The target is the Elongation factor G-binding protein C-terminal treble-clef zinc-finger domain-containing protein from Micrococcales.

Target sequence: MRALTEPEIRAAFVNASRREAAQAVLPDLDAMEWSALEVLGWRDPKRPLLAYVVLVGDVGDEDDEGAARAVLLRPAAESAGAPRRRKVCSWCQDITETEDVTMYVARRAGAAGRAGSTVGTLICTDFSCSRNVRRAPTPMEVGAASAQDRAWWTQQRVDELRLRSLAFLGHVLAGDEG

Starting minibinder sequence: QDKEYVERLRRSFQKNYEEHKERIKESFGNDEEDPDLQEALRILKRNSQRFLPYRLEKHRRAQ

Predicted structure:
């Protein structure tokens, strides 16, 4: 995605009050490798039950020049003491490296959100999706593949991540009828 | 000729799926009714077949 500024991110929240957007603790934006991000996501270091994702563009857009939108997330409560089974991230769908996946819940935008409507998504706990899709593919995934074949593979995964993350954003926004 | 090439590719992708299915079970568990295991196996099979149209086009260009 294109590089974003702090004011731009705070103005981009679709499901947060002005106070919530103003109180969000942002990561170090100057340390980001923006060209390698489809998803900018983090947990609030002061409010560990809050998380955020920032996405750029709309479903069907081919470039990084679209509008930024930020979504306030809350991790769903987990059952204490139960053994965890490995789950698949619904955005990157990495089946090799990613083992820690969390259900994050967003209040819908607009009137639906004010009435209590929410949307859940099961994704990488640490928001590592953009890194996961750029990982060198394993022989299990691609077999004997040239450098060109591996680059093609990576591009398919990057494109799919963008589509699935923006589809979730679409579900959050679908509650805004105003 | 193209039909024979396509059929060889399909067999290769199915073999890759079968060979790596057990590694997925080592990571996700052996409960065949676990929906997370079934999702991982579905993704493995799709990933094994993803290259078919790409490989076919690359083969045509090399002719």

All structures and binding outcomes described here are computed predictions, not measurements.

## Step 1: H20→A and F28→E

Both edits fall in the binder's first helix, where H20 rests against the target's M140 and F28 against its R86, K87 and V88. The variant scores far below the parent, the best design so far, and is discarded. No reliable bound arrangement emerges. Losing two rings probably removes important packing, though their separate shares are unknown.

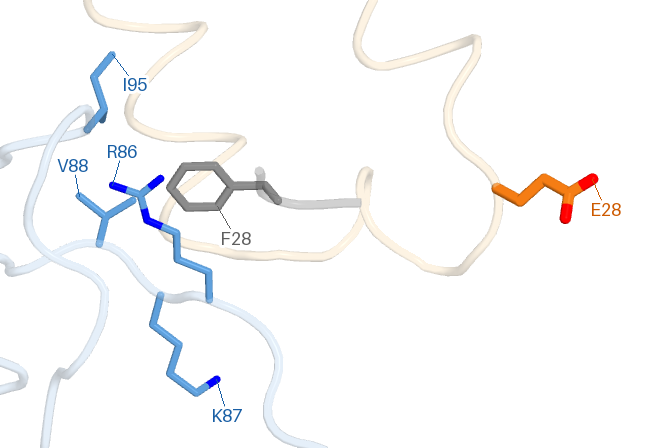
F28→E laid onto the parent's pose near R86, K87, V88 and I95, with the old side chain gray, the new one orange and target residues blue. The close-ups each come from a single predicted structure, whose polar contacts are dashed; the text goes by what most predictions agree on, which may be fewer bonds.

## Step 2: R42→N

R42, in the binder's second helix, only grazes the target's Q93. With asparagine there, the modelled interaction is essentially unchanged, and the parent stays. N42 makes no lasting contact, suggesting that this position contributes little.

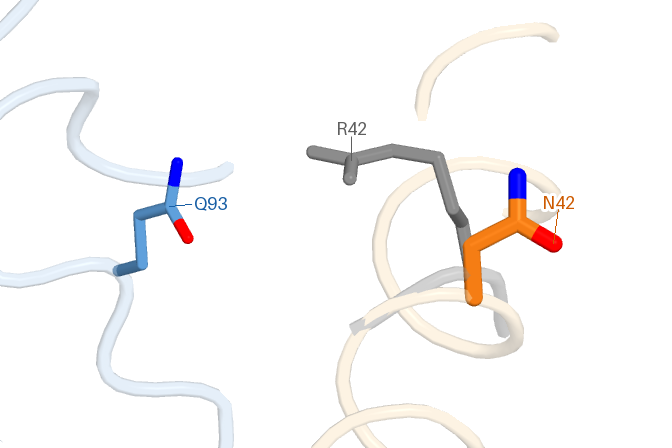
R42→N beside the target's Q93.

## Step 3: D31→Y and E39→L

D31, in the binder's loop, brushes the target's R85, while E39 in the second helix lies against its V88. The pair scores level with the parent and is not kept. Y31 finds no steady partner, and L39 takes over the V88 contact, which apparently needs no charge.

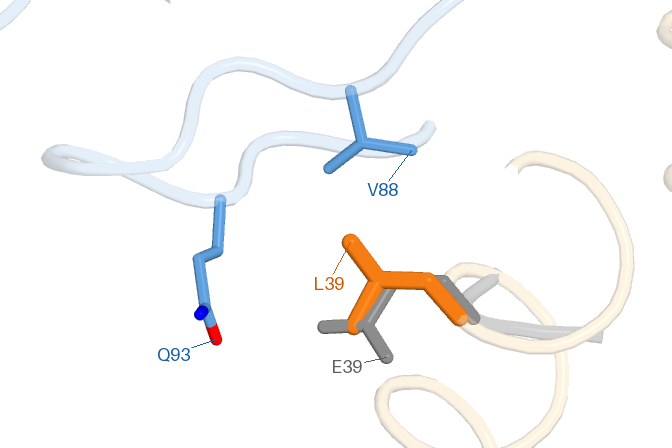
E39→L with the target's V88 and Q93.

## Step 4: R23→L, I43→K and R55→L

In the first helix, R23 skims the target's M140. In the second, I43 packs against the target's Q93 and I95, and R55 forms a salt bridge with its D149 and a hydrogen bond to its A144 backbone. The modelled interaction gets much weaker, so the parent stands. The complex cannot be placed with confidence. A charge beside I95 and the loss of arginine's polar bonds are both plausible causes.

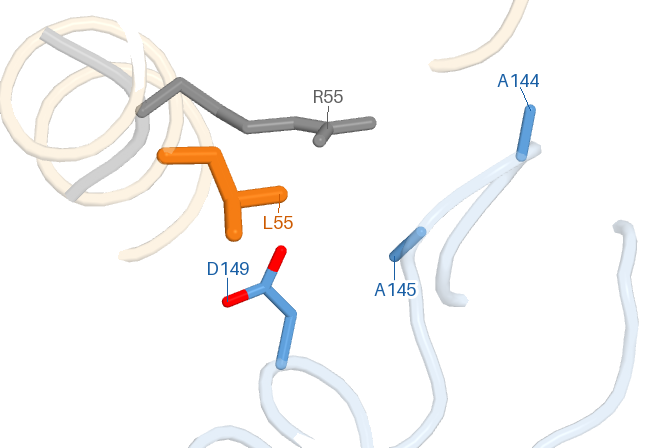
R55→L near the target's A144, A145 and D149.

## Step 5: D36→N

D36, early in the second helix, packs against the target's K87 and forms a salt bridge with it. This edit scores above the parent and is carried forward. N36 keeps the packing without the charge, and the binder's D31 gains a salt bridge to the target's R85. Removing one acid may let the neighbouring loop settle differently.

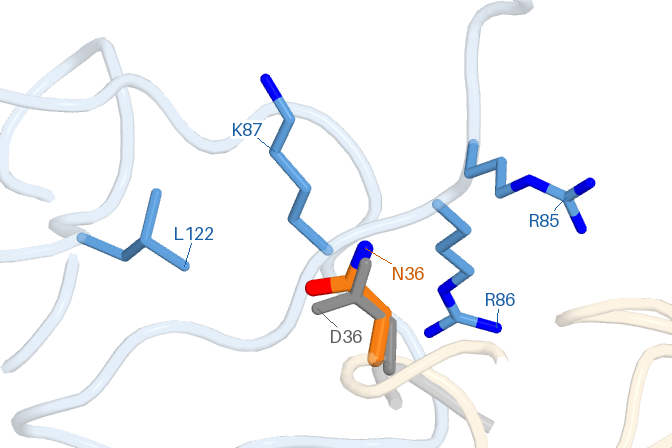
D36→N among the target's R85, R86, K87 and L122.

## Step 6: R23→F, I43→V and R50→Q

R23 has only a glancing contact with the target's M140, and I43 meets its Q93 and I95. R50, in the second helix, lies on the target's W152 and W153 and pairs with E160, but sits near the positive R164. The modelled interaction gets stronger, and this variant becomes the parent.

F23 packs against the target's T96 and M140, V43 keeps the isoleucine's partners, and Q50 hydrogen-bonds to R157 and E160. The binder's H20 also gains a hydrogen bond to T96. Added ring packing and reduced repulsion could both help, but neither is tested alone.

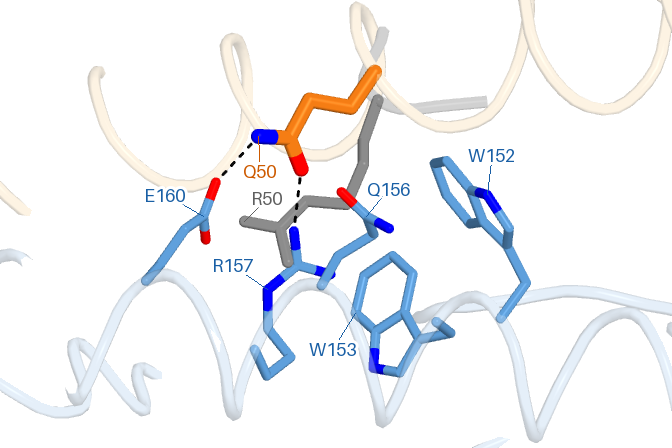
R50→Q with the target's W152, W153, Q156, R157 and E160.

## Step 7: V43→A, N47→A and Y54→K

Along the second helix, V43 touches the target's Q93 and I95, N47 its W153, and Y54 its W152 and D149, with a hydrogen bond to the latter. Together the edits score far below the parent and are dropped. No dependable binding geometry remains, probably because three packing contacts are stripped back at once.

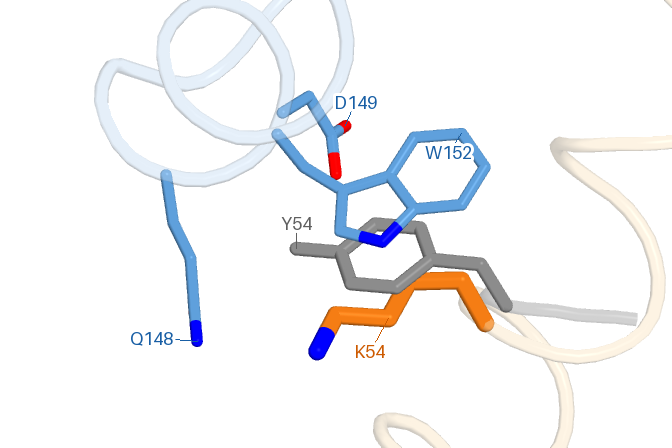
Y54→K near the target's Q148, D149 and W152.

## Step 8: N36→D and A40→G

N36 rests on the target's K87, and A40, a turn further along, lightly touches its V88 and I95. The result scores about even with the parent, which is retained. G40 stays marginal. D36 restores the K87 salt bridge while the binder's D31 and D34 lose contacts with the target's R85, so the changes may offset each other. The advantage of asparagine in step 5 may therefore depend on context.

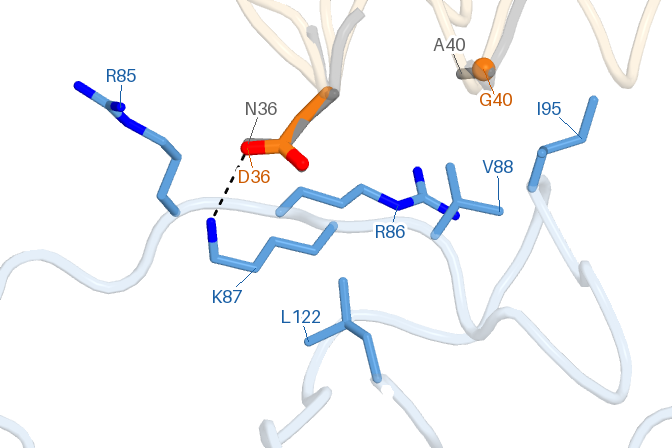
N36→D and A40→G with the target's R85, R86, K87, V88, I95 and L122.

## Step 9: H20→K

H20 hydrogen-bonds to the target's T96 and packs against its M140. Lysine leaves the modelled interaction much as it was and is not adopted. K20 packs against M140 and E141 and bonds to their backbones, seemingly trading one set of polar contacts for an equivalent one.

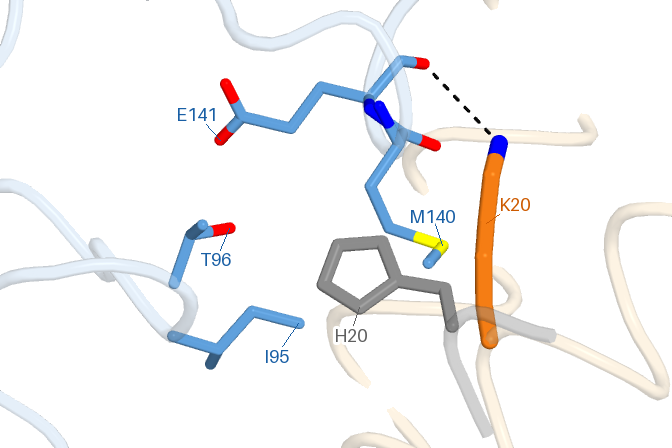
H20→K among the target's I95, T96, M140 and E141.

## Step 10: E39→Q and Q50→E

E39 lies against the target's V88, and Q50 hydrogen-bonds to its R157 and E160. Swapping acid and amide scores below the parent, so the variant is set aside. Q39 keeps the V88 contact. E50 forms a salt bridge with R157 but brings negative charge close to E160, and the binder's H20 and F23 lose touch with the target's T96. The mixed charges facing position 50 may suit a neutral amide better.

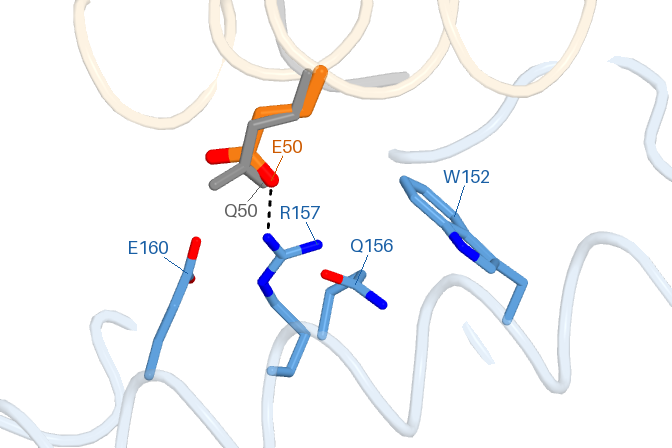
Q50→E with the target's W152, Q156, R157 and E160.

## Step 11: K21→V and F51→Y

K21, in the first helix, has no steady target contact. F51, in the second, nestles against the target's V142, D149, W152 and W153. The modelled interaction gets stronger, and both edits pass into the new parent. Y51 still packs against V142 and both tryptophans, and adds a hydrogen bond to the V142 backbone. That bond is a plausible explanation, although V21, which also stays off the target, could contribute indirectly.

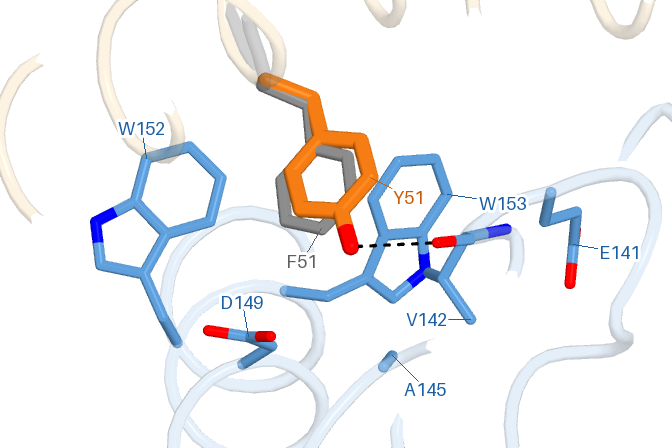
F51→Y with the target's E141, V142, A145, D149, W152 and W153.

## Step 12: R42→Y, R46→M and K58→M

In the second helix, R42 grazes the target's Q93, and R46 sits near its similarly charged R164. K58 touches the target's Q148, hydrogen-bonds to S146 and forms a salt bridge with D149. The variant scores on a par with the parent and goes no further. Y42 and M46 make no lasting contacts, and M58 only brushes Q148 and D149. Either the lysine's bonds matter little, or relief of repulsion and small gains elsewhere make up for them.

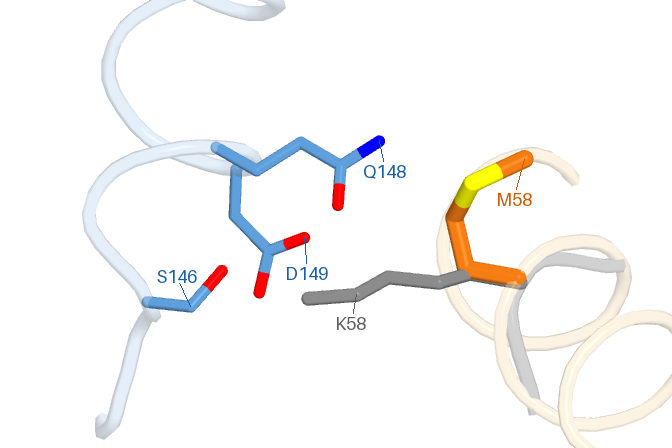
K58→M beside the target's S146, Q148 and D149.

## Step 13: H20→L, V43→I and R46→K

H20 contacts the target's T96 and M140, V43 meets its Q93 and I95, and R46 lies close to its R164. The modelled interaction holds steady, as does the choice of parent. L20 keeps the M140 packing without the T96 bond, and I43 matches valine's contacts. K46 bonds to Q93 and E160 but remains near R164. Position 43 appears to accept either branched side chain.

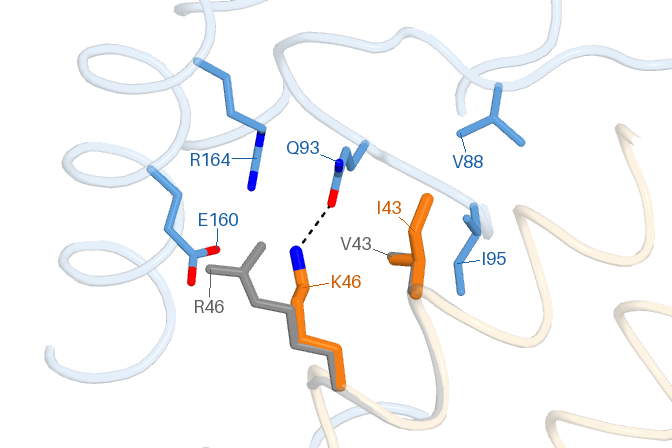
R46→K and V43→I with the target's V88, Q93, I95, E160 and R164.

## Step 14: F28→M and Y54→I

F28 spans the target's R86, K87 and V88, while Y54 packs against its D149 and W152 and hydrogen-bonds to D149. This pair scores far below the parent and is rejected. M28 reaches only R86, I54 only W152, and the binder's Y51 loses its backbone bond to the target's V142. Hydrophobicity alone seems unable to replace a broad ring at one or both sites.

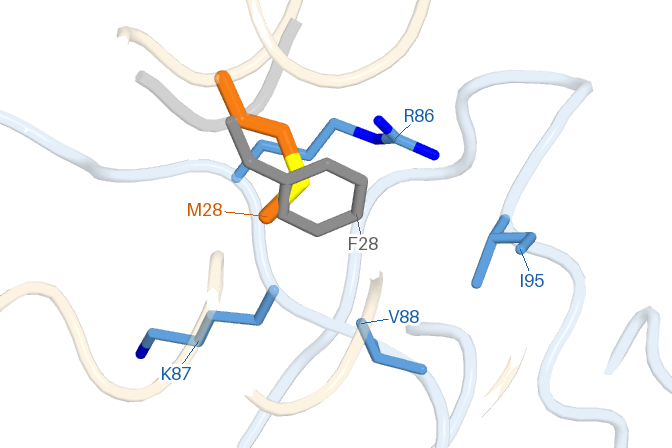
F28→M with the target's R86, K87, V88 and I95.

## Step 15: F28→Y, R46→Y and Y54→W

F28 again starts against the target's R86, K87 and V88, R46 near its R164, and Y54 against its D149 and W152. The modelled interaction gets neither stronger nor weaker, and the parent remains. Y28 preserves the packing and hydrogen-bonds to R86 and the I95 backbone, while the binder's S27 loses its own bond to R86. Y46 bonds to the target's E160. W54 covers Q148, D149 and W152 without the tyrosine's hydrogen bond. Alongside step 14, this suggests that keeping the rings matters more than adding polar contacts.

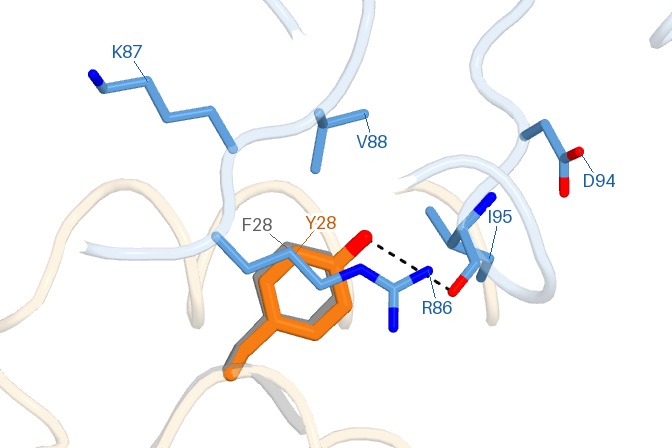
F28→Y with the target's R86, K87, V88, D94 and I95.

## Step 16: A40→K and V43→F

A40 and V43 both sit against the target's I95, and V43 also meets its Q93. The enlarged pair scores below the parent and is not retained. K40 reaches the target's R86, V88 and I95, and F43 adds V88, but the binder's H20 and F23 lose T96 and its S27 loses the bond to R86. The extra bulk may push the first helix out of place, and lysine beside R86 may add repulsion.

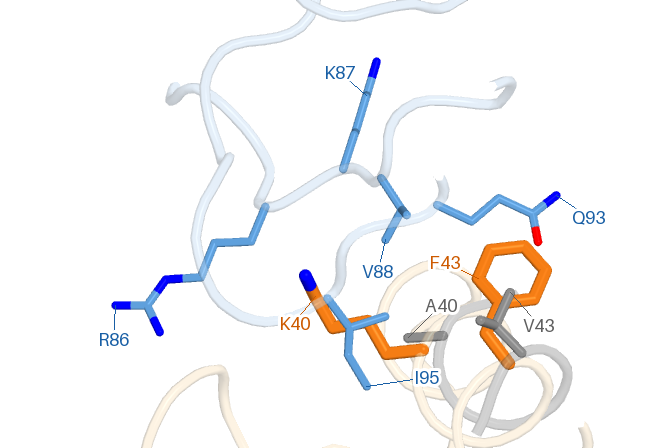
V43→F and A40→K among the target's R86, K87, V88, Q93 and I95.

## Step 17: L44→M

L44, in the second helix, makes only faint contact with the target's I95. Methionine scores about the same, and the parent is kept. M44 packs against I95 while the binder's H20 loses its hydrogen bond to the target's T96, perhaps an even exchange.

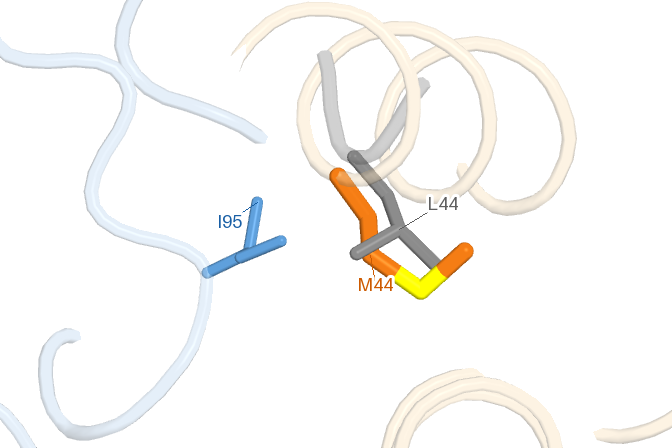
L44→M beside the target's I95.

## The final design and what the target favors

The best design overall comes from step 11 and scores far above the start, with a confidently predicted interface. It carries K21→V, R23→F, D36→N, I43→V, R50→Q and F51→Y.

Final sequence: QDKEYVERLRRSFQKNYEEHVEFIKESFGNDEEDPNLQEALRVLKRNSQQYLPYRLEKHRRAQ

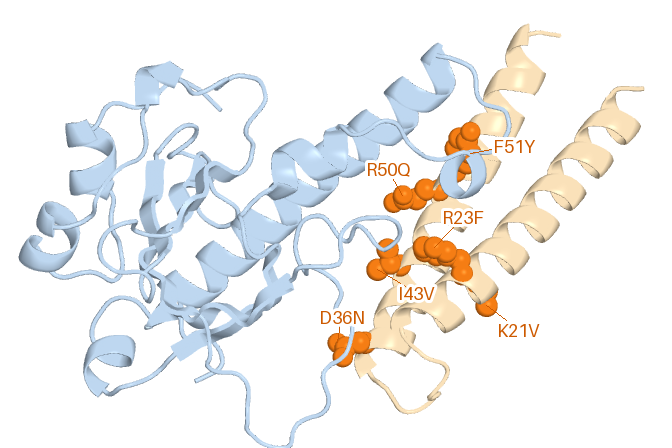
The final complex, with the target pale blue, the binder pale orange and side chains that differ from the start as orange spheres.

The predictions favor aromatic side chains at binder position 28, across the target's R86, K87 and V88, and at 51 and 54, against its tryptophan patch. Tyrosine at 51 can also bond to the target's V142 backbone. The target's M140 is covered by F23 and by position 20, where histidine, lysine or leucine serves. Its I95 appears to suit a small residue at binder position 40 and valine or isoleucine at 43.

Among polar residues, the predictions favor glutamine at 50, facing the target's R157 and E160, and more tentatively asparagine at 36. The binder's N47 and R55 are worth retaining, although each is changed only in combination. Positions 31, 39, 42, 44, 46 and 58 tolerate substitution. The changes to avoid, all judged from combined edits, are removing the rings at 28 and 54, placing bulk or charge against the target's I95, and putting an acid beside its E160.